Side-chain changes in a nanobody against a PrtN family protein

The starting design is a nanobody (VHH) modelled with all three CDRs and part of its framework against a pyocin activator PrtN family protein from Pseudomonadota. Every structure and binding outcome here is computed, not measured.

Target: MSISLREAFLDAILDGTLGKGLLVTRQEVIALFPGFSENYKKVFLSNSEMSTATHSPTYKKFTQRVSDGIYRVHPQVLVERLSEREQQLAG

Starting nanobody: EVQLVESGGGLVQPGRSLTLSCAASGFTVSDFVMGWYRQAPGKQRELVAAIDNTGTMYADSVKGRFTISRDNAKNSIYLQMNSLRPEDTALYYCAALNLGLRKLYWGQGTQVTVSS

Backbone model:
Amino acid sequence: MSISLREAFLDAILDGTLGKGLLVTRQEVIALFPGFSENYKKVFLSNSEMSTATHSPTYKKFTQRVSDGIYRVHPQVLVERLSEREQQLAG
Amino acid sequence: EVQLVESGGGLVQPGRSLTLSCAASGFTVSDFVMGWYRQAPGKQRELVAAIDNTGTMYADSVKGRFTISRDNAKNSIYLQMNSLRPEDTALYYCAALNLGLRKLYWGQGTQVTVSS
Repeated sequence: MSISLREAFLDAILDGTLGKGLLVTRQEVIALFPGFSENYKKVFLSNSEMSTATHSPTYKKFTQRVSDGIYRVHPQVLVERLSEREQQLAG
Repeated sequence: EVQLVESGGGLVQPGRSLTLSCAASGFTVSDFVMGWYRQAPGKQRELVAAIDNTGTMYADSVKGRFTISRDNAKNSIYLQMNSLRPEDTALYYCAALNLGLRKLYWGQGTQVTVSS
């Protein structure tokens, strides 16, 4: 079963293996997810940022930039990920 | 046993204020991502405001009008709602999310109705 970077990222936050509370860094994403390309990991948080450009149709917006390389994750997506995981485990 | 008990909802006129309270038991609020969510009829539940040890986050529709706060001594969170509008009418839920245990707890909700 393959898992997207978004799914792996949210699961790591929920497992407590990524970030400090809702805060995550670009460096953490680059370091933690070896199954994904370096370029994809480098831009993941910024391309998911809710205030950025509208020309990223493959990214759902769910981060807020706090400072250079540091982002806050919108809790709504963690709630949604928990619901998705419960349905997958039940199936 | 985890419990979340909301209070402070009611019927108010537009432009008025309300303060919602959520008393937590069975866990320490500073260990969780605490938040207020709301659900209007026919809509999905949406985040209103969240607070953890690193800061706060607000929905765009409530920024500047609502303030989330936390009182660790009372193990409670609050939502100060100012300049209320009819579109703020919803059932408001307190929620506690534990990162690391993948646990999400909800209160029963408190109704806020903003109408002339």

Residues are numbered sequentially along each chain, not by an antibody scheme. CDR1 and CDR2 sit against target Leu22, Leu23 and the stretch from Arg72 to Pro75, while the framework meets the helix carrying target Gln76 and Val79. CDR3 reaches from that helix to target Ile13, Leu14 and Asp15. Each variant is built on and compared with the incumbent, the best design so far.

1. Met57Phe and Gly100Tyr replace a methionine lying against target Gln64, Arg72, Val73 and His74, and a glycine whose backbone hydrogen-bonds to that of target Leu14. The result is a predicted loss. No reliable pose emerges, so contacts cannot show which new ring is responsible.

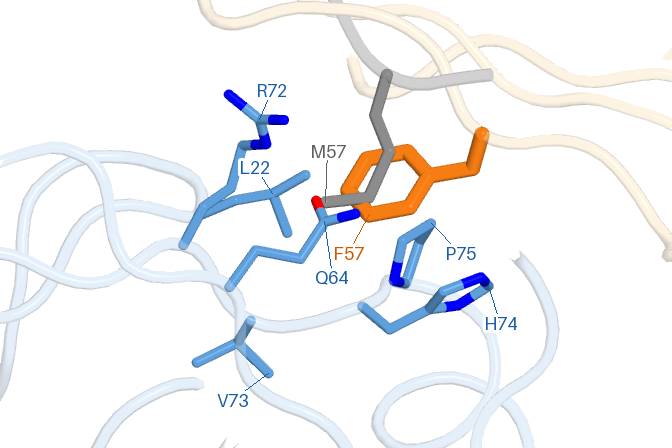
Met57Phe near target Gln64, Arg72 and His74, with the old side chain gray, the new one orange and target residues blue. Throughout, dashed lines are the polar contacts of just the one model drawn; the text counts only contacts that most of the models share.

2. Val33Leu enlarges a contact with target Leu22 and Pro75, while Thr54Val alters a residue that touches target Leu23 and bonds through its backbone to Arg72. A predicted loss follows. Both positions keep their packing partners, but that bond disappears, and binder Asp52 trades target Leu22 for a salt bridge to Arg72. The larger leucine may nudge CDR2 aside.

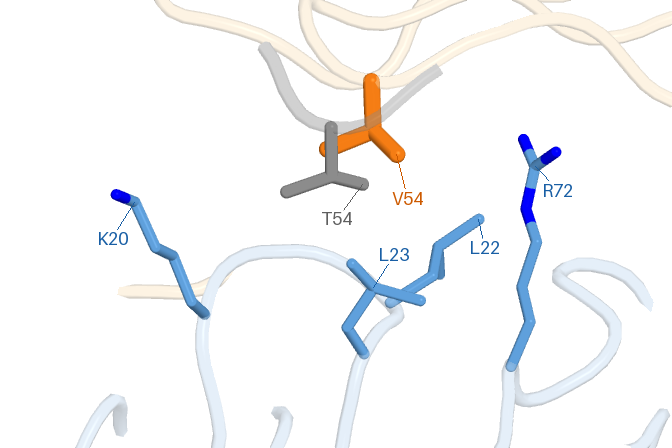
Thr54Val beside target Leu22, Leu23 and Arg72.

3. Asp52Gly removes a side chain that touches target Leu22 and bonds to its backbone, and Gly55Tyr adds a ring where glycine grazes target Arg72. The predicted loss is large, with no dependable pose. Moving a glycine within CDR2 could alter how the loop turns.

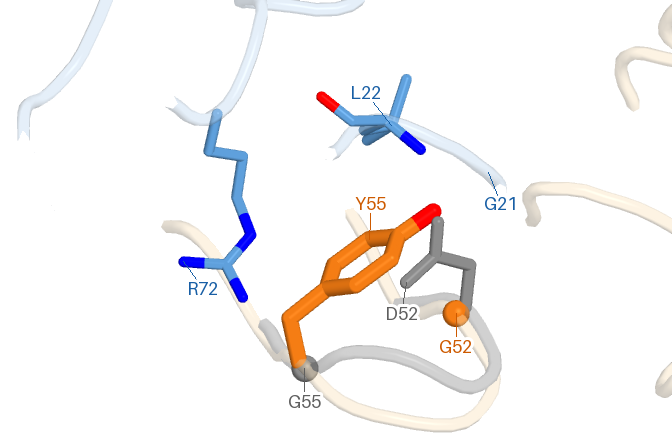
Asp52Gly and Gly55Tyr laid onto the incumbent's pose, near target Gly21, Leu22 and Arg72.

4. Leu99His and Gly100Asp change the CDR3 segment that rests on target Ile13 and Gly21 and bonds to Leu14. This gives a predicted loss and an uncertain placement. Polar side chains may be costly to bury against this largely nonpolar patch.

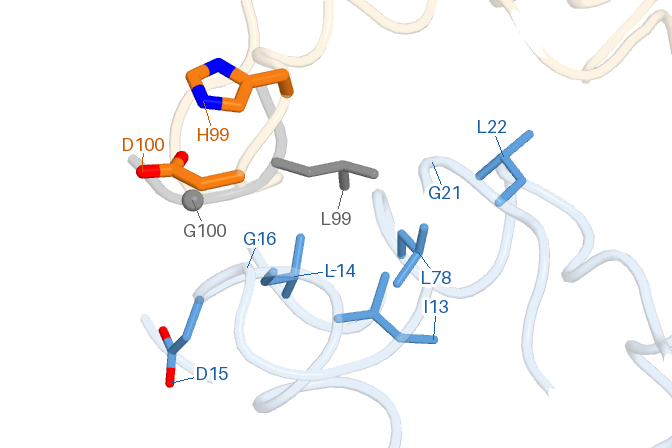
Leu99His and Gly100Asp superimposed on the incumbent's pose, by target Ile13, Leu14 and Gly21.

5. Phe32Tyr, at a position with no steady target contact, accompanies Thr54Val, where threonine meets target Leu23 and Arg72. The prediction is essentially unchanged, and the incumbent stays. Binder Val54 has no steady partner, while binder Leu104 and Trp106 pick up target Leu82 and Val79, respectively. The threonine's contacts appear replaceable.

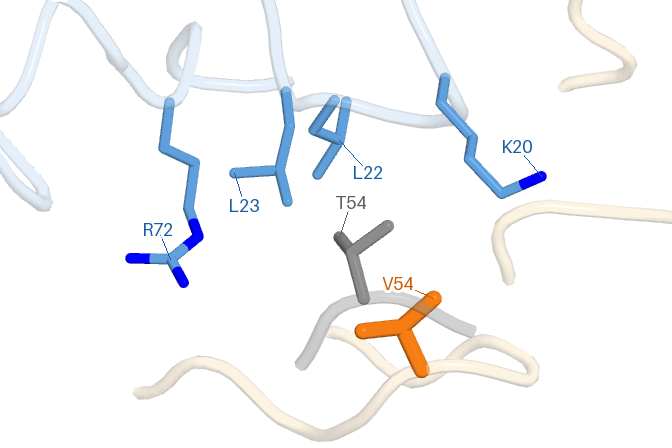
Thr54Val with target Lys20, Leu22, Leu23 and Arg72.

6. Met57Gln alters the contact with target Gln64 and Arg72 through His74, and Leu99Tyr the contact with target Ile13 and Gly21. Together they bring a predicted loss. The pose is unreliable, though both changes plausibly add polarity where hydrophobic packing is preferred.

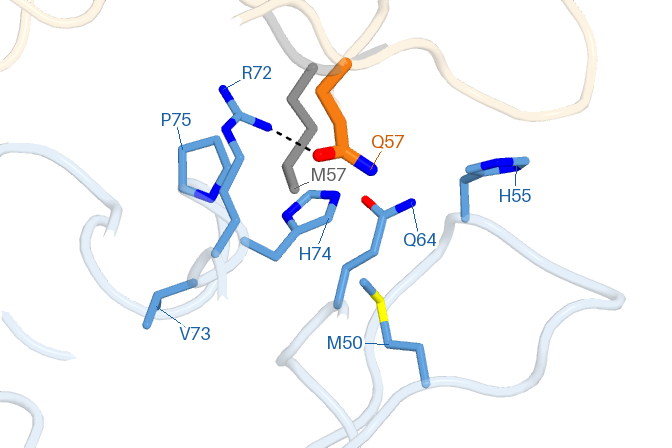
Met57Gln near target Gln64, Arg72 and His74.

7. Thr56Ile replaces a residue that only brushes target Arg72, and Gly100Arg the glycine bonded to target Leu14. The pair registers a predicted loss without a settled pose. Glycine may permit a backbone shape that arginine adopts less readily.

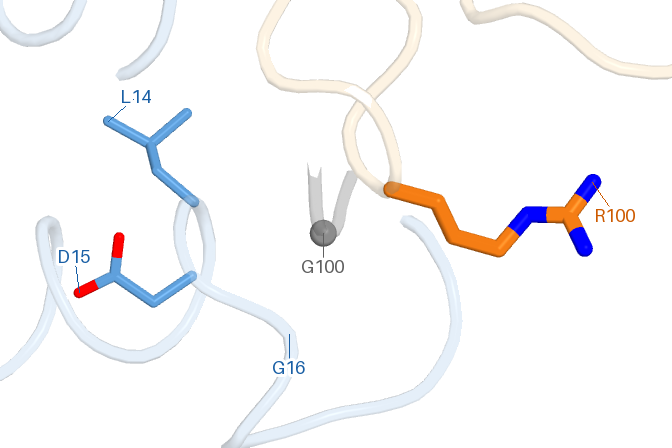
Gly100Arg beside target Leu14, Asp15 and Gly16.

8. Gly55Glu puts an acid where glycine skims target Arg72, while Leu99Trp enlarges the residue on target Ile13 and Gly21. A large predicted loss results. There are no trustworthy contacts to inspect, but tryptophan may be too bulky for the leucine's site.

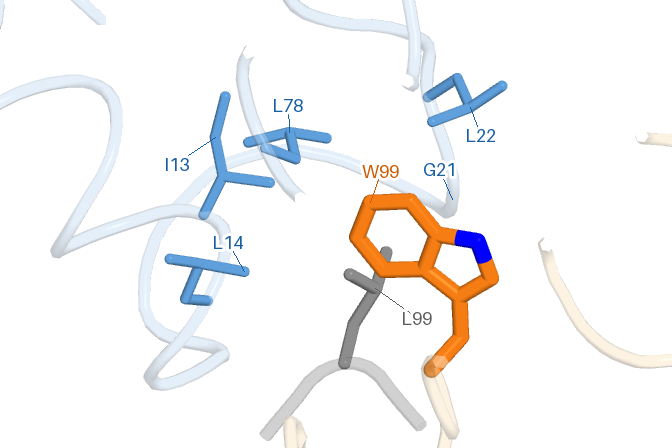
Leu99Trp among target Ile13, Leu14, Gly21 and Leu22.

9. Thr54Gln lengthens the residue against target Leu23 and Arg72, and Gly100Lys replaces the glycine bonded to target Leu14. The outcome is a large predicted loss, with placement unresolved. That fits a need for glycine at binder position 100, although the glutamine could contribute.

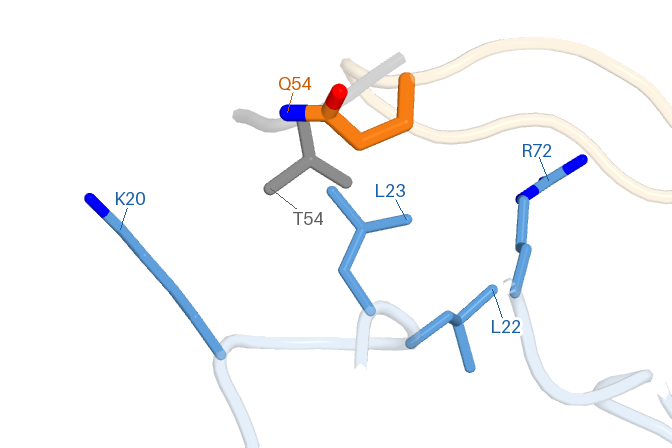
Thr54Gln near target Leu22, Leu23 and Arg72.

10. Leu97Tyr changes the leucine resting on target Leu78, alongside Gly100Arg at the backbone link to target Leu14. This produces a large predicted loss and no credible pose. The drop exceeds that of variant 7, which shares the arginine, so tyrosine may add crowding against the target helix.

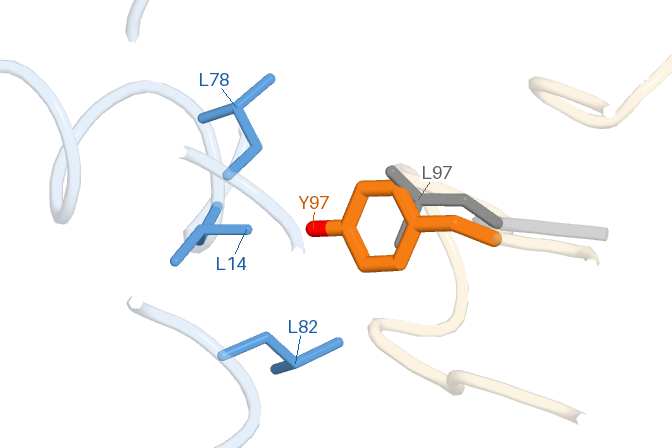
Leu97Tyr facing target Leu14, Leu78 and Leu82.

11. Ala50Met extends a small side chain on target Pro75, and Met57Phe replaces the methionine along target Gln64 and Arg72 through His74. The predicted gain is large, and this becomes the incumbent. Both new residues touch target Pro75, with the phenylalanine also meeting Leu22, Arg72 and His74. Binder Tyr37 gains a hydrogen bond to target Gln76, and binder Asp60 bonds to target Thr54 and His55. Fuller hydrophobic packing around the proline is a likely reason. Since Met57Phe also appears in variant 1, that loss may stem from Gly100Tyr, or the ring may need binder Met50 beside it.

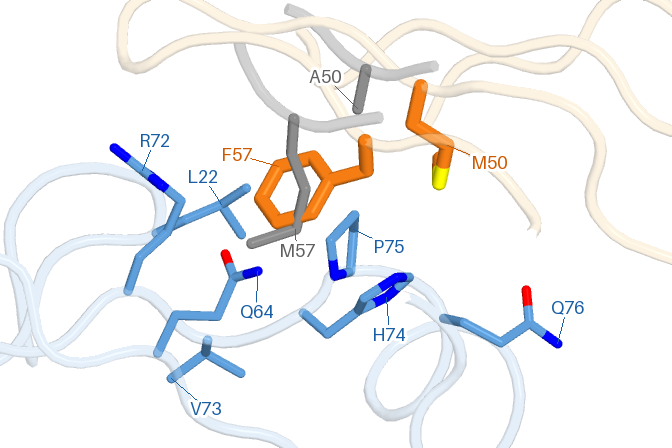
Ala50Met and Met57Phe near target Leu22, Arg72, His74 and Pro75.

12. Asp52Ala shortens a residue on target Leu22, and Leu97Phe enlarges one now only skirting target Leu14, Pro75, Leu78, Val79 and Leu82. The variant suffers a large predicted loss. The ring packs against all of those five but the proline, yet alanine hardly reaches target Leu22, binder Leu99 leaves target Ile13, and binder Gly100 loses its backbone bond. Extra bulk may lever CDR3 out of position.

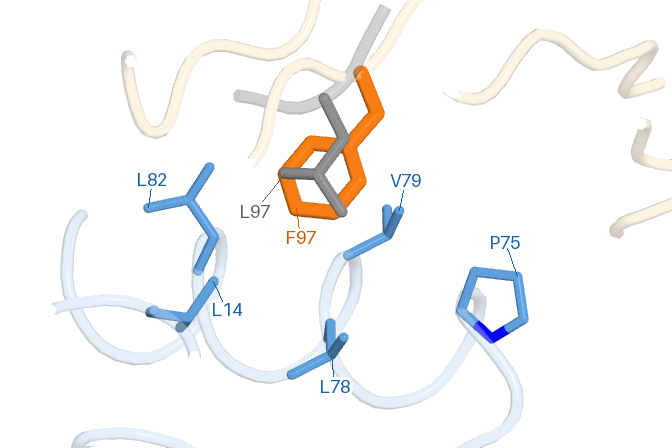
Leu97Phe among target Leu14, Leu78, Val79 and Leu82.

13. Thr54Gly removes a side chain touching target Leu23 and bonding to Arg72. Arg102Ser replaces an arginine that salt-bridges target Asp15 and lies against Leu14 and the similarly charged Arg85. A predicted gain makes this the incumbent. Serine hydrogen-bonds to target Asp15 and the Leu14 backbone, the glycine just grazes target Arg72, and binder Leu99 adds target Leu22. Relief of charge repulsion may help, though neither change is tested alone.

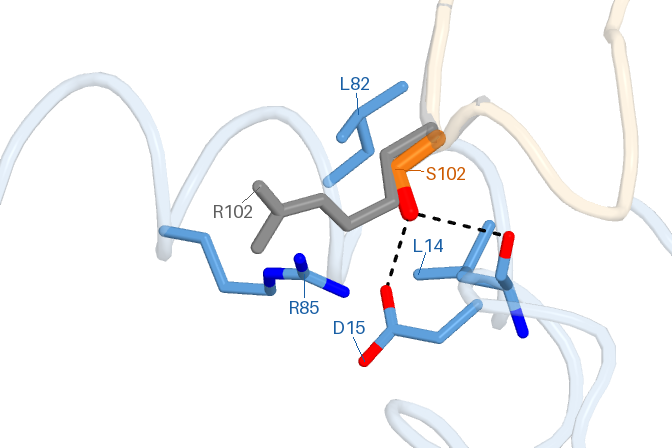
Arg102Ser beside target Leu14, Asp15 and Arg85.

14. Phe57Met removes the ring on target Leu22, Arg72, His74 and Pro75, while Ser102Lys replaces the serine bonded to target Leu14 and Asp15. The prediction is a large loss, with no secure pose. Thinner packing and renewed positive charge near target Arg85 are both plausible causes.

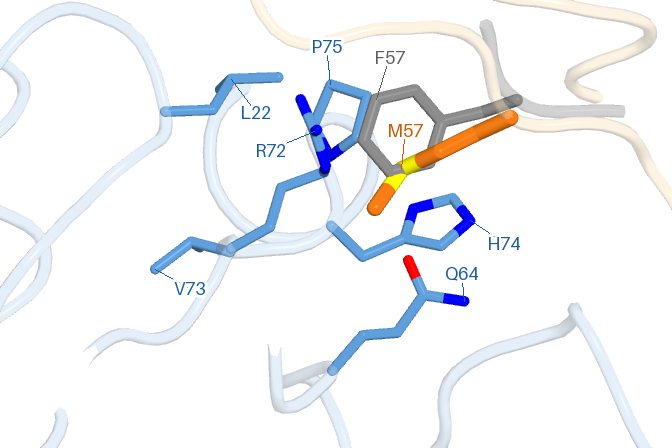
Phe57Met against target Leu22, Arg72, His74 and Pro75.

15. Thr56Pro changes a residue now without a steady target contact, and Leu101Gln one that lightly touches target Leu14. They yield a predicted gain, and both are carried forward. The glutamine's backbone bonds to that of target Leu14, while proline only brushes target Arg72. The benefit may lie in loop shape, with a stiffer CDR2 or a better-seated CDR3.

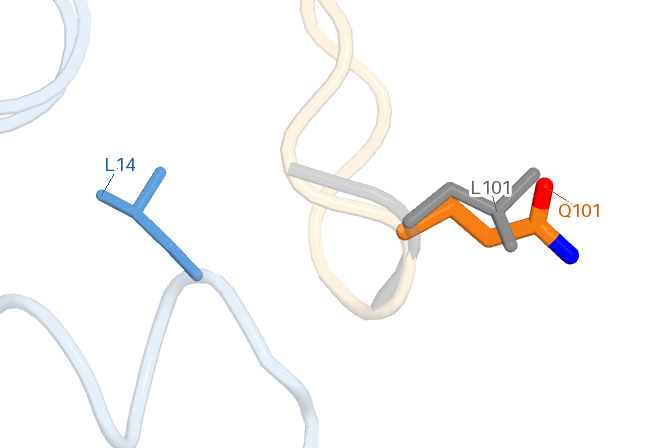
Leu101Gln next to target Leu14.

16. Met50Leu puts a branched side chain where methionine meets target Pro75, and Asp52Ile replaces an acid that touches target Leu22 and now salt-bridges Arg72. A large predicted loss ensues. Leucine reaches target Pro75 and Gln76 and isoleucine keeps Leu22, but the salt bridge goes, as do binder Val33's packing and binder Tyr37's hydrogen bond. The branched residues may keep their neighbors from seating.

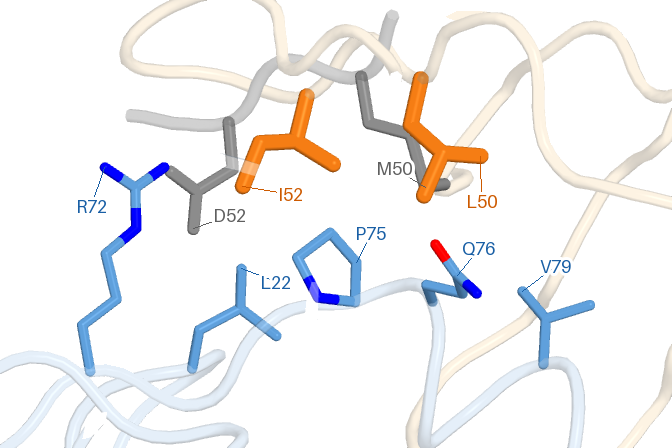
Met50Leu and Asp52Ile near target Leu22, Arg72, Pro75 and Gln76.

17. Phe57Met and Ser102Arg restore two starting residues, replacing the ring on target Leu22, Arg72, His74 and Pro75 and the serine bonded to target Leu14 and Asp15. This comes out as a large predicted loss. Methionine retains only target Arg72 and Pro75, and arginine regains its salt bridge to target Asp15 but sits near Arg85 again. The bridge apparently cannot offset reduced packing and charge repulsion together.

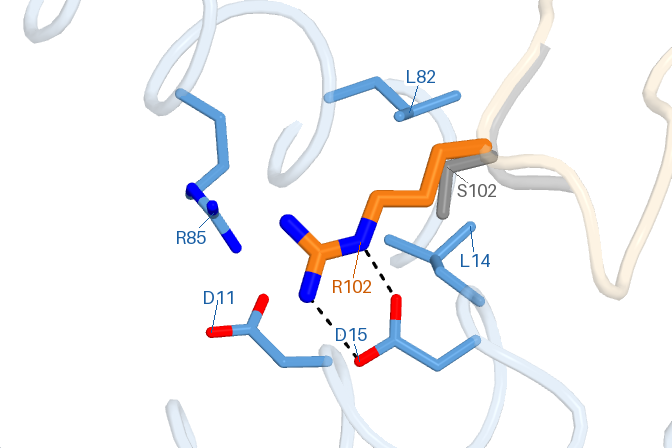
Ser102Arg with target Leu14, Asp15 and Arg85.

The best design overall is variant 15, a large predicted gain over the start with a confidently modelled interface. It carries Ala50Met, Thr54Gly, Thr56Pro, Met57Phe, Leu101Gln and Arg102Ser.

Final nanobody: EVQLVESGGGLVQPGRSLTLSCAASGFTVSDFVMGWYRQAPGKQRELVAMIDNGGPFYADSVKGRFTISRDNAKNSIYLQMNSLRPEDTALYYCAALNLGQSKLYWGQGTQVTVSS

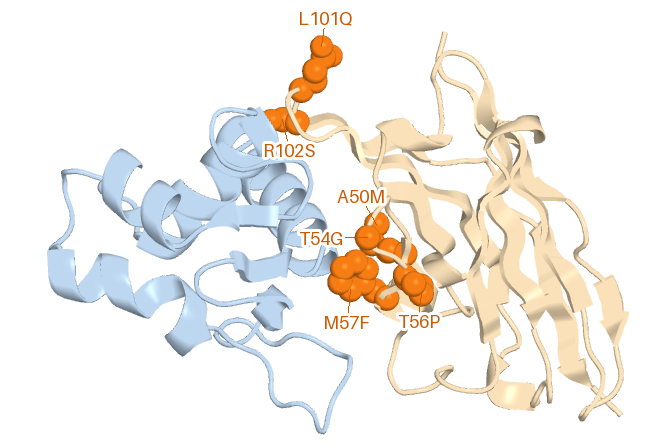
The final complex, with the target pale blue, the binder pale orange and side chains that differ from the start as orange spheres.

Because the changes come in pairs, preferences at single positions remain inferences. The predictions favor hydrophobic cover over target Leu22 and Pro75, supplied by binder Val33, a flexible Met50 and an aromatic Phe57. Beside these, they favor an acidic Asp52 in the binder, facing target Arg72, which also bonds to the backbone of binder Gly54 and Gly55. The framework extends the interface, with binder Tyr37 and Leu47 on target Gln76 and binder Asp60 bonding to the target loop from Thr54 to Ser56.

In CDR3, the predictions favor an aliphatic Leu99 against target Ile13, Gly21 and Leu22, followed by binder Gly100, Gln101 and a small, polar Ser102, all making backbone bonds to target Leu14. They argue against replacing binder Gly100 or Asp52, placing aromatic rings at binder positions 97 or 99, or putting a positive charge at binder position 102, close to target Arg85.